# Varying a minibinder against corrinoid adenosyltransferase

The target is corrinoid adenosyltransferase from *Mycobacterium leprae*.

Target sequence: MAIHLTRIYTRTGDNGTTGLSDFSRVAKTDLRLVAYADCDETNSAIGVALALGNPDQKITDVLQQIQNDLFDAGADLSTPMQDSVRNPEYPQLRITQTHIDRLEEWCDTYNTPLPTLNSFVLPGGSPLSALLHVARTVARRAERSAWAAVEAHPGVVSMLPAKYLNRLSDLLFILSRVANTGNDVLWRPGG

Starting binder: SRKEEADEAYAFLQGAIFAGLKEGGNDKEFIADVLKDYIKNGKFPEARRFARKMLKALREELAR

The two are predicted to dock like this:
């Protein structure tokens, strides 16, 4: 593993631009970069929940698969959907409906045994639940960034990463309730 | 299967490109090294062709 000298520092960003995964140049403020950076932050928030929340093995496996999916979502957002998407010579690294369907299956699995709520949930409770609520709100921000990238680049950015993030926020809410074992912190209207 | 393994090779190469870009400065040497290694040592000819195409695109970008 040599190789401090081969970690070459490039002149990237000298003029406020950077590359996408097809090596096209865009401004560093491009909304696609904002979106995949927000996916990375969501992934980091889930990593914190894993490290500090001590989930059981089933939830651990779910969260680790989501971390892998979030890497792929970032890659998708950084890969323009030009002519190469219409007739790709190779299978592209993209979020697919299968990724989203799996989130929905997990939502159904984990939500079914939960008691019906009669008020709004306040974020908190067990350490795992609190950390999953943080990841949930970060995922919701990432979803907004992904939709903004779609709107800024019509036909160029896939909507599936945004749809994935939307469903992910639902799953993180459900898992936060599971982590509280039915003892959610509830909003009291008017105090 | 061979198809699944070849698809994983494509995913690996695309993931490595994205990882290099994510490092905030387009770690172009890292990307080039991964692509060159796969061109020389990669198991699947179609993935080697993809790696050559991407290395060419990367070099063209660096020449600008």
């Amino acid at each position: 593993m040599a190789i401090h000298l081969t970690r070459i520092y490039t002149r990237t960003g000298d003029n406020g631009t950077t590359g996408l995964s097809d090596f096209s140049r865009v401004a560093k403020t491009d909304l696609r970069l904002v979106a995949y950076a927000d996916c990375d932050e969501t992934n980091s928030a889930i990593g914190v929940a894993l490290a500090l929340g001590n989930p059981d093995q089933k939830i651990t496996d779910v969260l680790q698969q989501i971390q892998n999916d979030l890497f792929d979502a970032g890659a998708d957002l950084s890969t323009p959907m030009q002519d190469s998407v219409r007739n790709p010579e190779y299978p592209q690294l993209r979020i697919t409906q299968t990724h989203i369907d799996r989130l929905e299956e997990w939502c159904d699995t984990y939500n079914t045994p939960l008691p019906t709520l009669n008020s709004f949930v306040l974020p908190g409770g067990s350490p795992l639940s609190a950390l999953l609520h943080v990841a949930r709100t970060v995922a919701r921000r990432a979803e907004r960034s992904a939709w903004a990238a779609v709107e800024a680049h019509p036909g160029v950015v896939s909507m599936l990463p945004a749809k994935y993030l939307n469903r992910l926020s639902d799953l993180l809410f459900i898992l936060s309730r599971v982590a509280n074992t039915g003892n959610d912190v509830l909003w009291r209207p008017g105090g | 299967s061979r198809k699944e393994e070849a698809d994983e090779a494509y995913a690996f190469l695309q993931g490595a490109i994205f990882a290099g870009l994510k490092e905030g400065g387009n770690d172009k040497e890292f990307i080039a090294d991964v692509l060159k290694d796969y061109i020389k040592n990669g198991k699947f000819p179609e993935a080697r062709r993809f790696a050559r195409k991407m290395l060419k695109a990367l070099r063209e970008e660096l020449a600008r």

All structures here are computer models, and the effects on binding are predicted from them, not measured.

## K28Y

What does tyrosine do in place of lysine on the binder's second helix? Predicted affinity increases with K28Y. The lysine only grazes target T12, whereas the tyrosine hydrogen-bonds to target R25. A neutral hydroxyl plausibly suits that arginine better than another positive charge. This variant becomes the parent, the design that new substitutions build on.

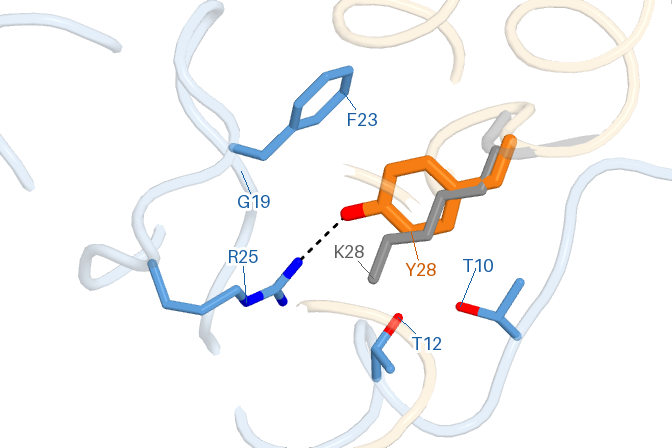
K28Y near target T12 and R25, with the old side chain gray, the new one orange and target residues blue. Each close-up shows one of several predicted models, with close polar atoms joined by dashes; the text counts only contacts that most of the models share.

## D7E

Does the length of an acidic side chain on helix 1 matter? D7E is predicted to diminish binding. Either acid rests against target P91, so the extra methylene finds no new partner. Elsewhere, binder G25 gains a backbone hydrogen bond to target T10, but binder K53 loses its salt bridge with target E89, which may be the greater cost. The parent keeps D7.

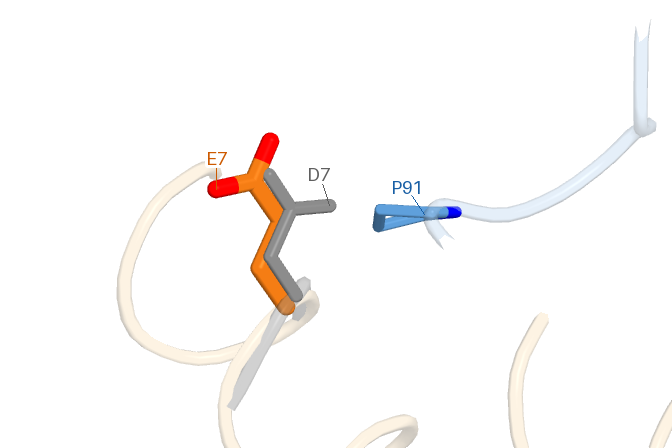
D7E beside target P91.

## L21V+G24D

What about a smaller side chain on helix 1 and an acid in the following loop? L21V+G24D is predicted to stabilize the complex. Leucine touches target G19, L20, S21 and F23, while valine reaches only L20. Aspartate forms a salt bridge with target K28 where glycine had no lasting contact, and the binder's G25 backbone bonds to target T10. The charge pair is an appealing explanation, though neither substitution is tested alone. Both carry forward.

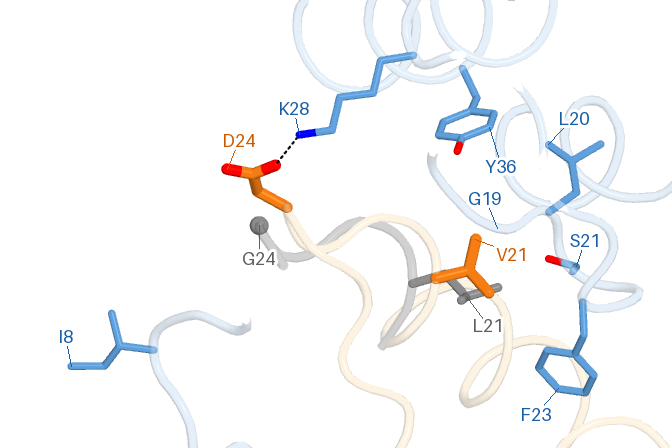
L21V+G24D with target L20, S21, F23 and K28.

## F18Y+F50Y

What happens when phenylalanines on helices 1 and 3 each gain a hydroxyl? F18Y+F50Y ranks about level with the parent. Both rings keep their partners: binder residue 18 lies against target Y36, F71, G74, A75 and S78, and residue 50 against target Y90. The parent stays.

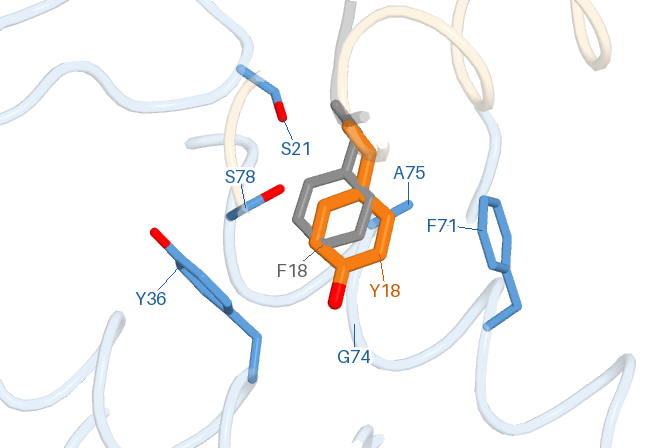
F18Y among target Y36, F71, G74, A75 and S78.

## F50Y

How does the helix 3 substitution fare alone? F50Y is predicted to bind more weakly. The ring still meets target Y90, so its own contacts do not explain the drop, although binder F30 loses touch with target I3. Comparison with the previous variant suggests that F18Y offsets a penalty from F50Y. F50 remains.

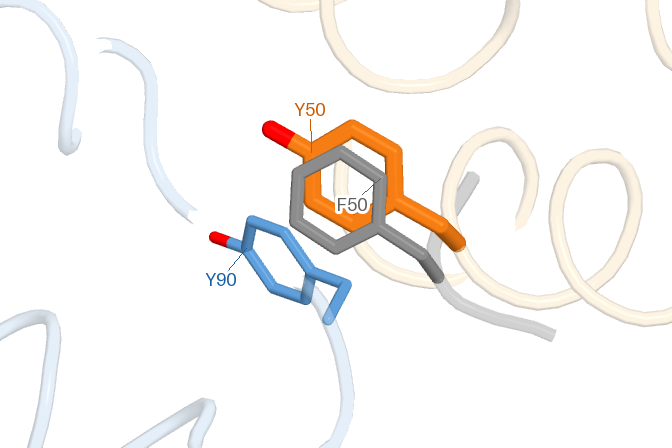
F50Y beside target Y90.

## F18Y+A47V+F50Y

Does a valine on helix 3 alter the effect of the paired tyrosines? F18Y+A47V+F50Y leaves predicted affinity close to the parent's. Binder residue 47 makes no persistent target contact as alanine or valine, and both rings keep their neighbors. A47V therefore looks neutral here, and nothing is adopted.

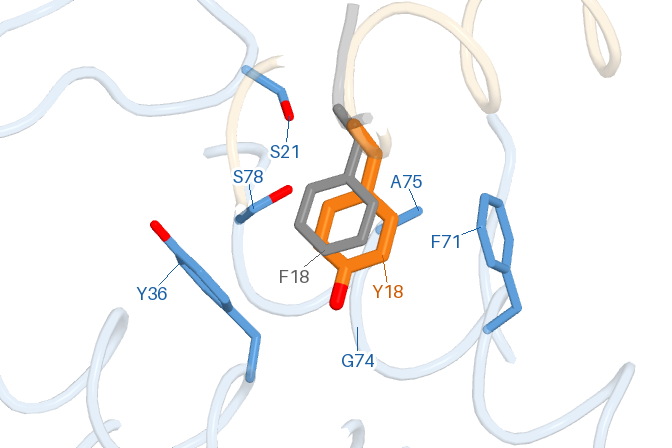
F18Y with target S21, Y36, F71 and S78.

## A47V+F50Y+E61A

What if all the substitutions fall on helix 3? A47V+F50Y+E61A ranks worse. Binder E61 lies against target F23 and R25, while the short, uncharged alanine keeps only F23. V47 stays out of the interface, and Y50 still touches target Y90. Since F50Y is unfavorable alone, the decline need not come from E61A. The parent is retained.

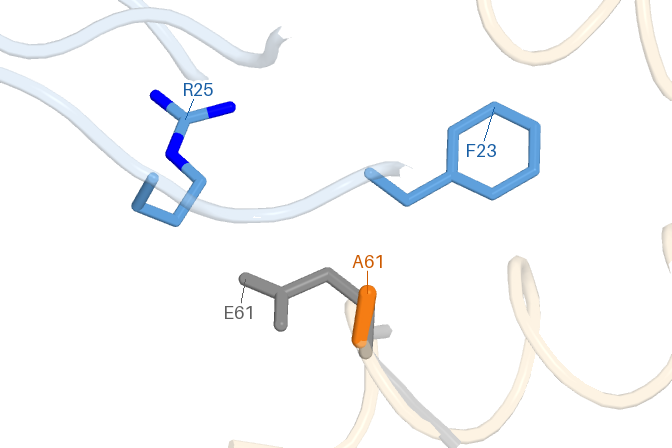
E61A near target F23 and R25.

## Y10F+V21L+N26Y

How do two helix 1 substitutions combine with an aromatic ring in the loop? Predicted affinity decreases sharply with Y10F+V21L+N26Y. Binder N26 hydrogen-bonds to target T10, T18, R25 and the G19 backbone. Tyrosine trades that network for contact with target G13 and a hydrogen bond to target K28, and neighboring binder G25 loses its backbone bonds to the target.

F10 keeps target Y90 and P91, and L21 regains target S21 and F23. The disrupted loop is thus a likely cause, though it is not isolated. The variant is dropped.

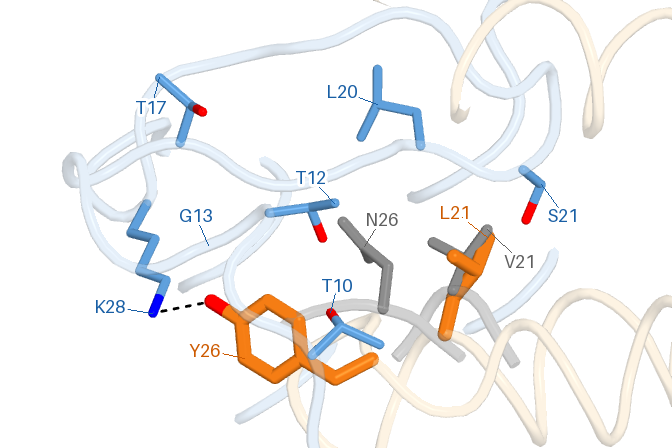
N26Y and V21L with target T10, G13, L20, S21 and K28.

## F18Y+G25P+E61A

What does a loop proline do alongside substitutions on helices 1 and 3? F18Y+G25P+E61A is predicted to boost binding slightly. Y18 keeps the phenylalanine's partners. P25 gives up glycine's backbone hydrogen bonds to target T10 and T12, and A61 only brushes target F23. Meanwhile, binder V21 picks up target S21, and binder A57 meets target F23.

Proline may stiffen the loop, and the earlier comparisons hint at a benefit from Y18, but the credit cannot be divided. All three enter the new parent.

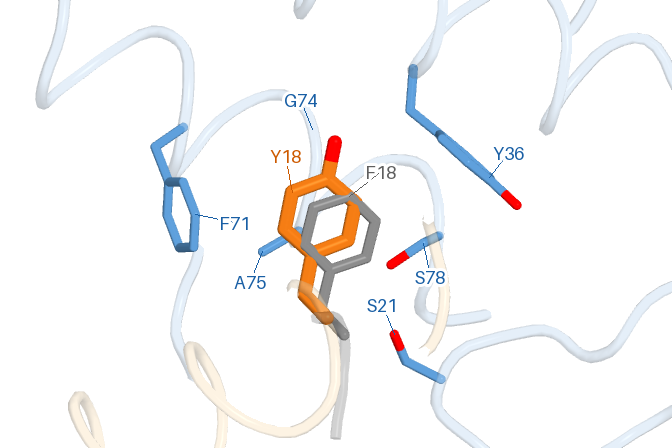
F18Y alongside target Y36, F71, A75 and S78.

## Y10F+V21F+F50Y

How does the interface respond to a different set of rings on helices 1 and 3? Y10F+V21F+F50Y is predicted to destabilize the complex greatly. F10 and Y50 keep their partners, while F21 spreads over target G19, L20 and F23, where valine touched L20 and S21. The binder shifts, losing the salt bridge from D24 to target K28 and the hydrogen bond from N26 to target T18. Bulk at position 21 may push the loop away, adding to the F50Y penalty. The parent stands.

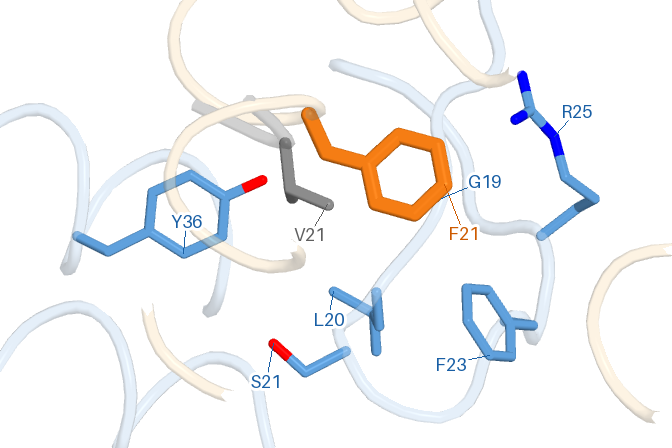
V21F near target G19, L20, S21 and F23.

## K22Y

What if tyrosine replaces a charged residue on helix 1? K22Y makes little difference to predicted binding. Lysine leans on target Y36 and forms a salt bridge with target D40. Tyrosine covers target Y36, A37 and D40, hydrogen-bonding to the acid. The new packing and bond may repay the lost charge pair. K22 stays.

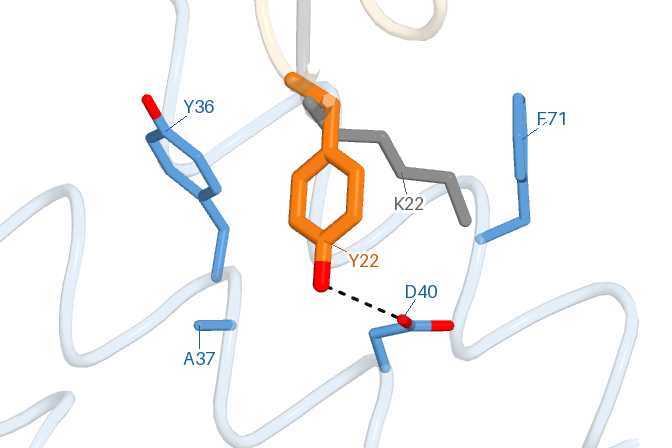
K22Y with target Y36, A37 and D40.

## G15D+Y18I+K36F

What follows from an acid and a branched side chain on helix 1, plus a ring on helix 2? G15D+Y18I+K36F ranks far worse. The variant cannot be placed reliably, so its contacts are uncertain. In the parent, G15 sits at the edge of target F71 and L93, Y18 occupies the patch around target Y36 and F71, and K36 has no regular partner. A charge beside hydrophobic residues, or loss of the broad ring, could each be responsible. None is kept.

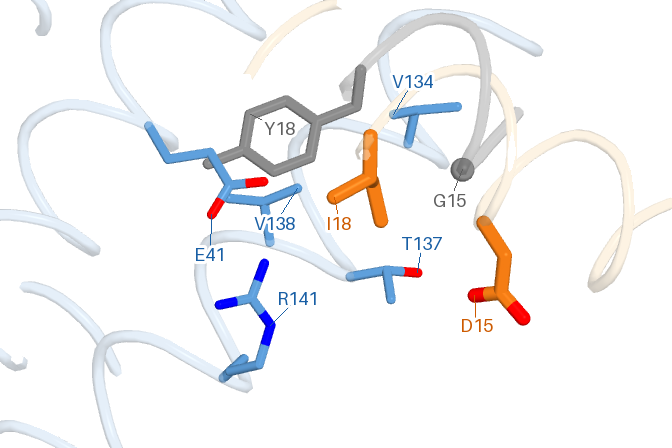
Y18I and G15D, with the parent overlaid on the variant's pose, near target E41, V134, T137, V138 and R141.

## N26P+M54K

What about proline in the loop and lysine on helix 3? N26P+M54K ranks much like the parent. Proline rests on target T18 but gives up asparagine's hydrogen bonds. Binder residue 54 leaves target F23 for a salt bridge with target D83, while binder K53 parts from target E89. Gains and losses may cancel, which suggests that N26 is replaceable in some settings. The parent is unchanged.

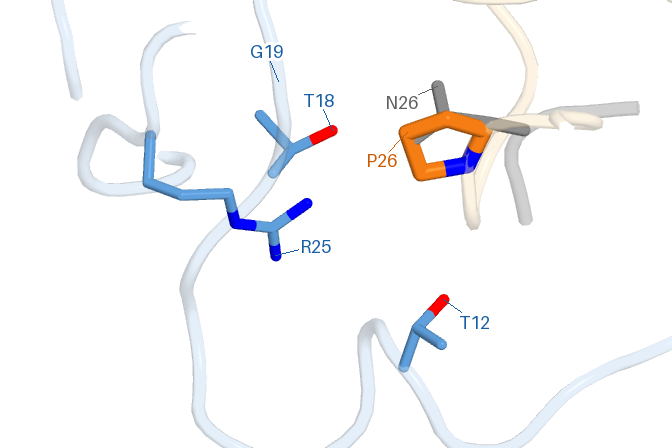
N26P near target T18, G19 and R25.

## Q14D+K22V

What comes of shortening two polar side chains on helix 1? Predicted affinity holds roughly steady with Q14D+K22V. Glutamine lies along target Y90, Q92 and L93 and hydrogen-bonds to the P91 and L93 backbone. Aspartate keeps the L93 bond and adds a salt bridge with target R86. Valine retains target Y36 but cannot pair with target D40, so one charge pair may substitute for another. Neither substitution carries forward.

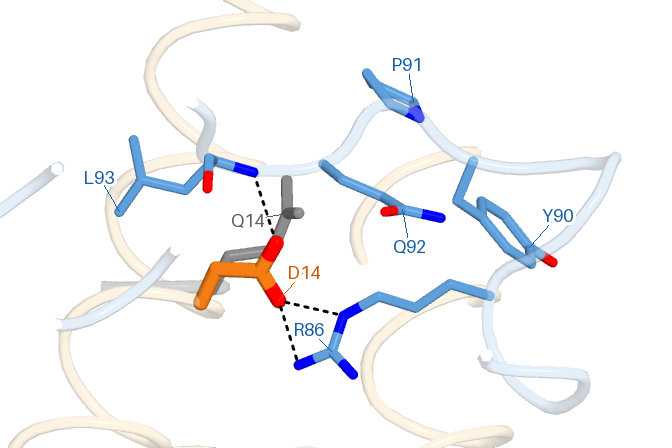
Q14D with target R86, P91 and L93.

## D7V+I31F

How do valine on helix 1 and phenylalanine on helix 2 fare together? D7V+I31F is predicted to bind much more weakly. Valine loses aspartate's contact with target P91 and only skims target Y90. F31 touches target F23 as isoleucine did, but the binder moves, separating its D24 from target K28 and bringing its E23 near the like-charged target D40. The larger ring may act as a wedge, though D7V could also contribute. The parent remains.

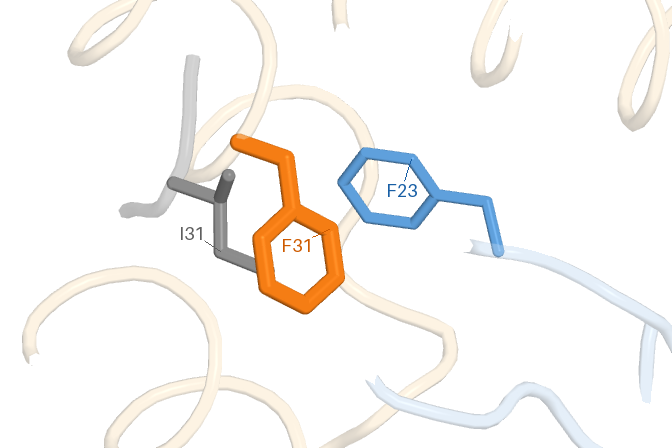
I31F beside target F23.

## Q14M+A19F

What happens when helix 1 becomes more hydrophobic? Q14M+A19F is predicted to diminish binding severely, and no dependable binding arrangement emerges. Methionine cannot reproduce glutamine's hydrogen bonds to the target backbone, and phenylalanine may not fit where alanine just reaches target F71. Either could explain the result, and neither is kept.

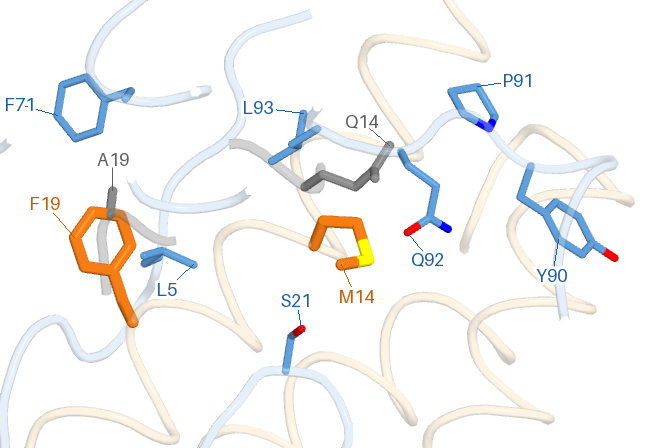
Q14M+A19F with target F71, Y90, P91 and L93.

## What this target wants from a binder

The best design carries F18Y+L21V+G24D+G25P+K28Y+E61A. It ranks far better than the start, and its interface is modelled with confidence.

Final binder: SRKEEADEAYAFLQGAIYAGVKEDPNDYEFIADVLKDYIKNGKFPEARRFARKMLKALREALAR

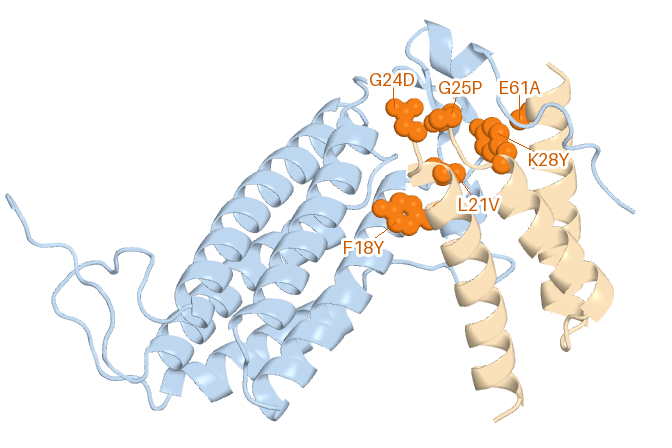
The final complex, with the target pale blue, the binder pale orange and side chains that differ from the start as orange spheres.

The predictions favor an interface built around helix 1. Binder position 18 suits an aromatic ring, perhaps preferably tyrosine, against target Y36 and F71. Binder D7, Y10 and Q14 line the target loop from Y90 to L93, where position 14 appears to want a side chain that can bond to the backbone. Valine serves at position 21, and either lysine or tyrosine at 22 can engage target D40.

Beyond that helix, the favored designs have specific polar partners: binder D24 pairs with target K28, and binder N26 and Y28 hydrogen-bond to target R25. Binder I17, Y28, I31, M54, A57 and L58 give target F23 a largely hydrophobic surround, while F50 meets target Y90 and K53 pairs with target E89.

The predictions argue directly against D7E and against F50Y on its own. More tentatively, because the evidence comes from combined substitutions, they disfavor large rings at binder positions 19, 21, 26 and 31, an acid at 15, and aliphatic replacements at 7, 14 and 18.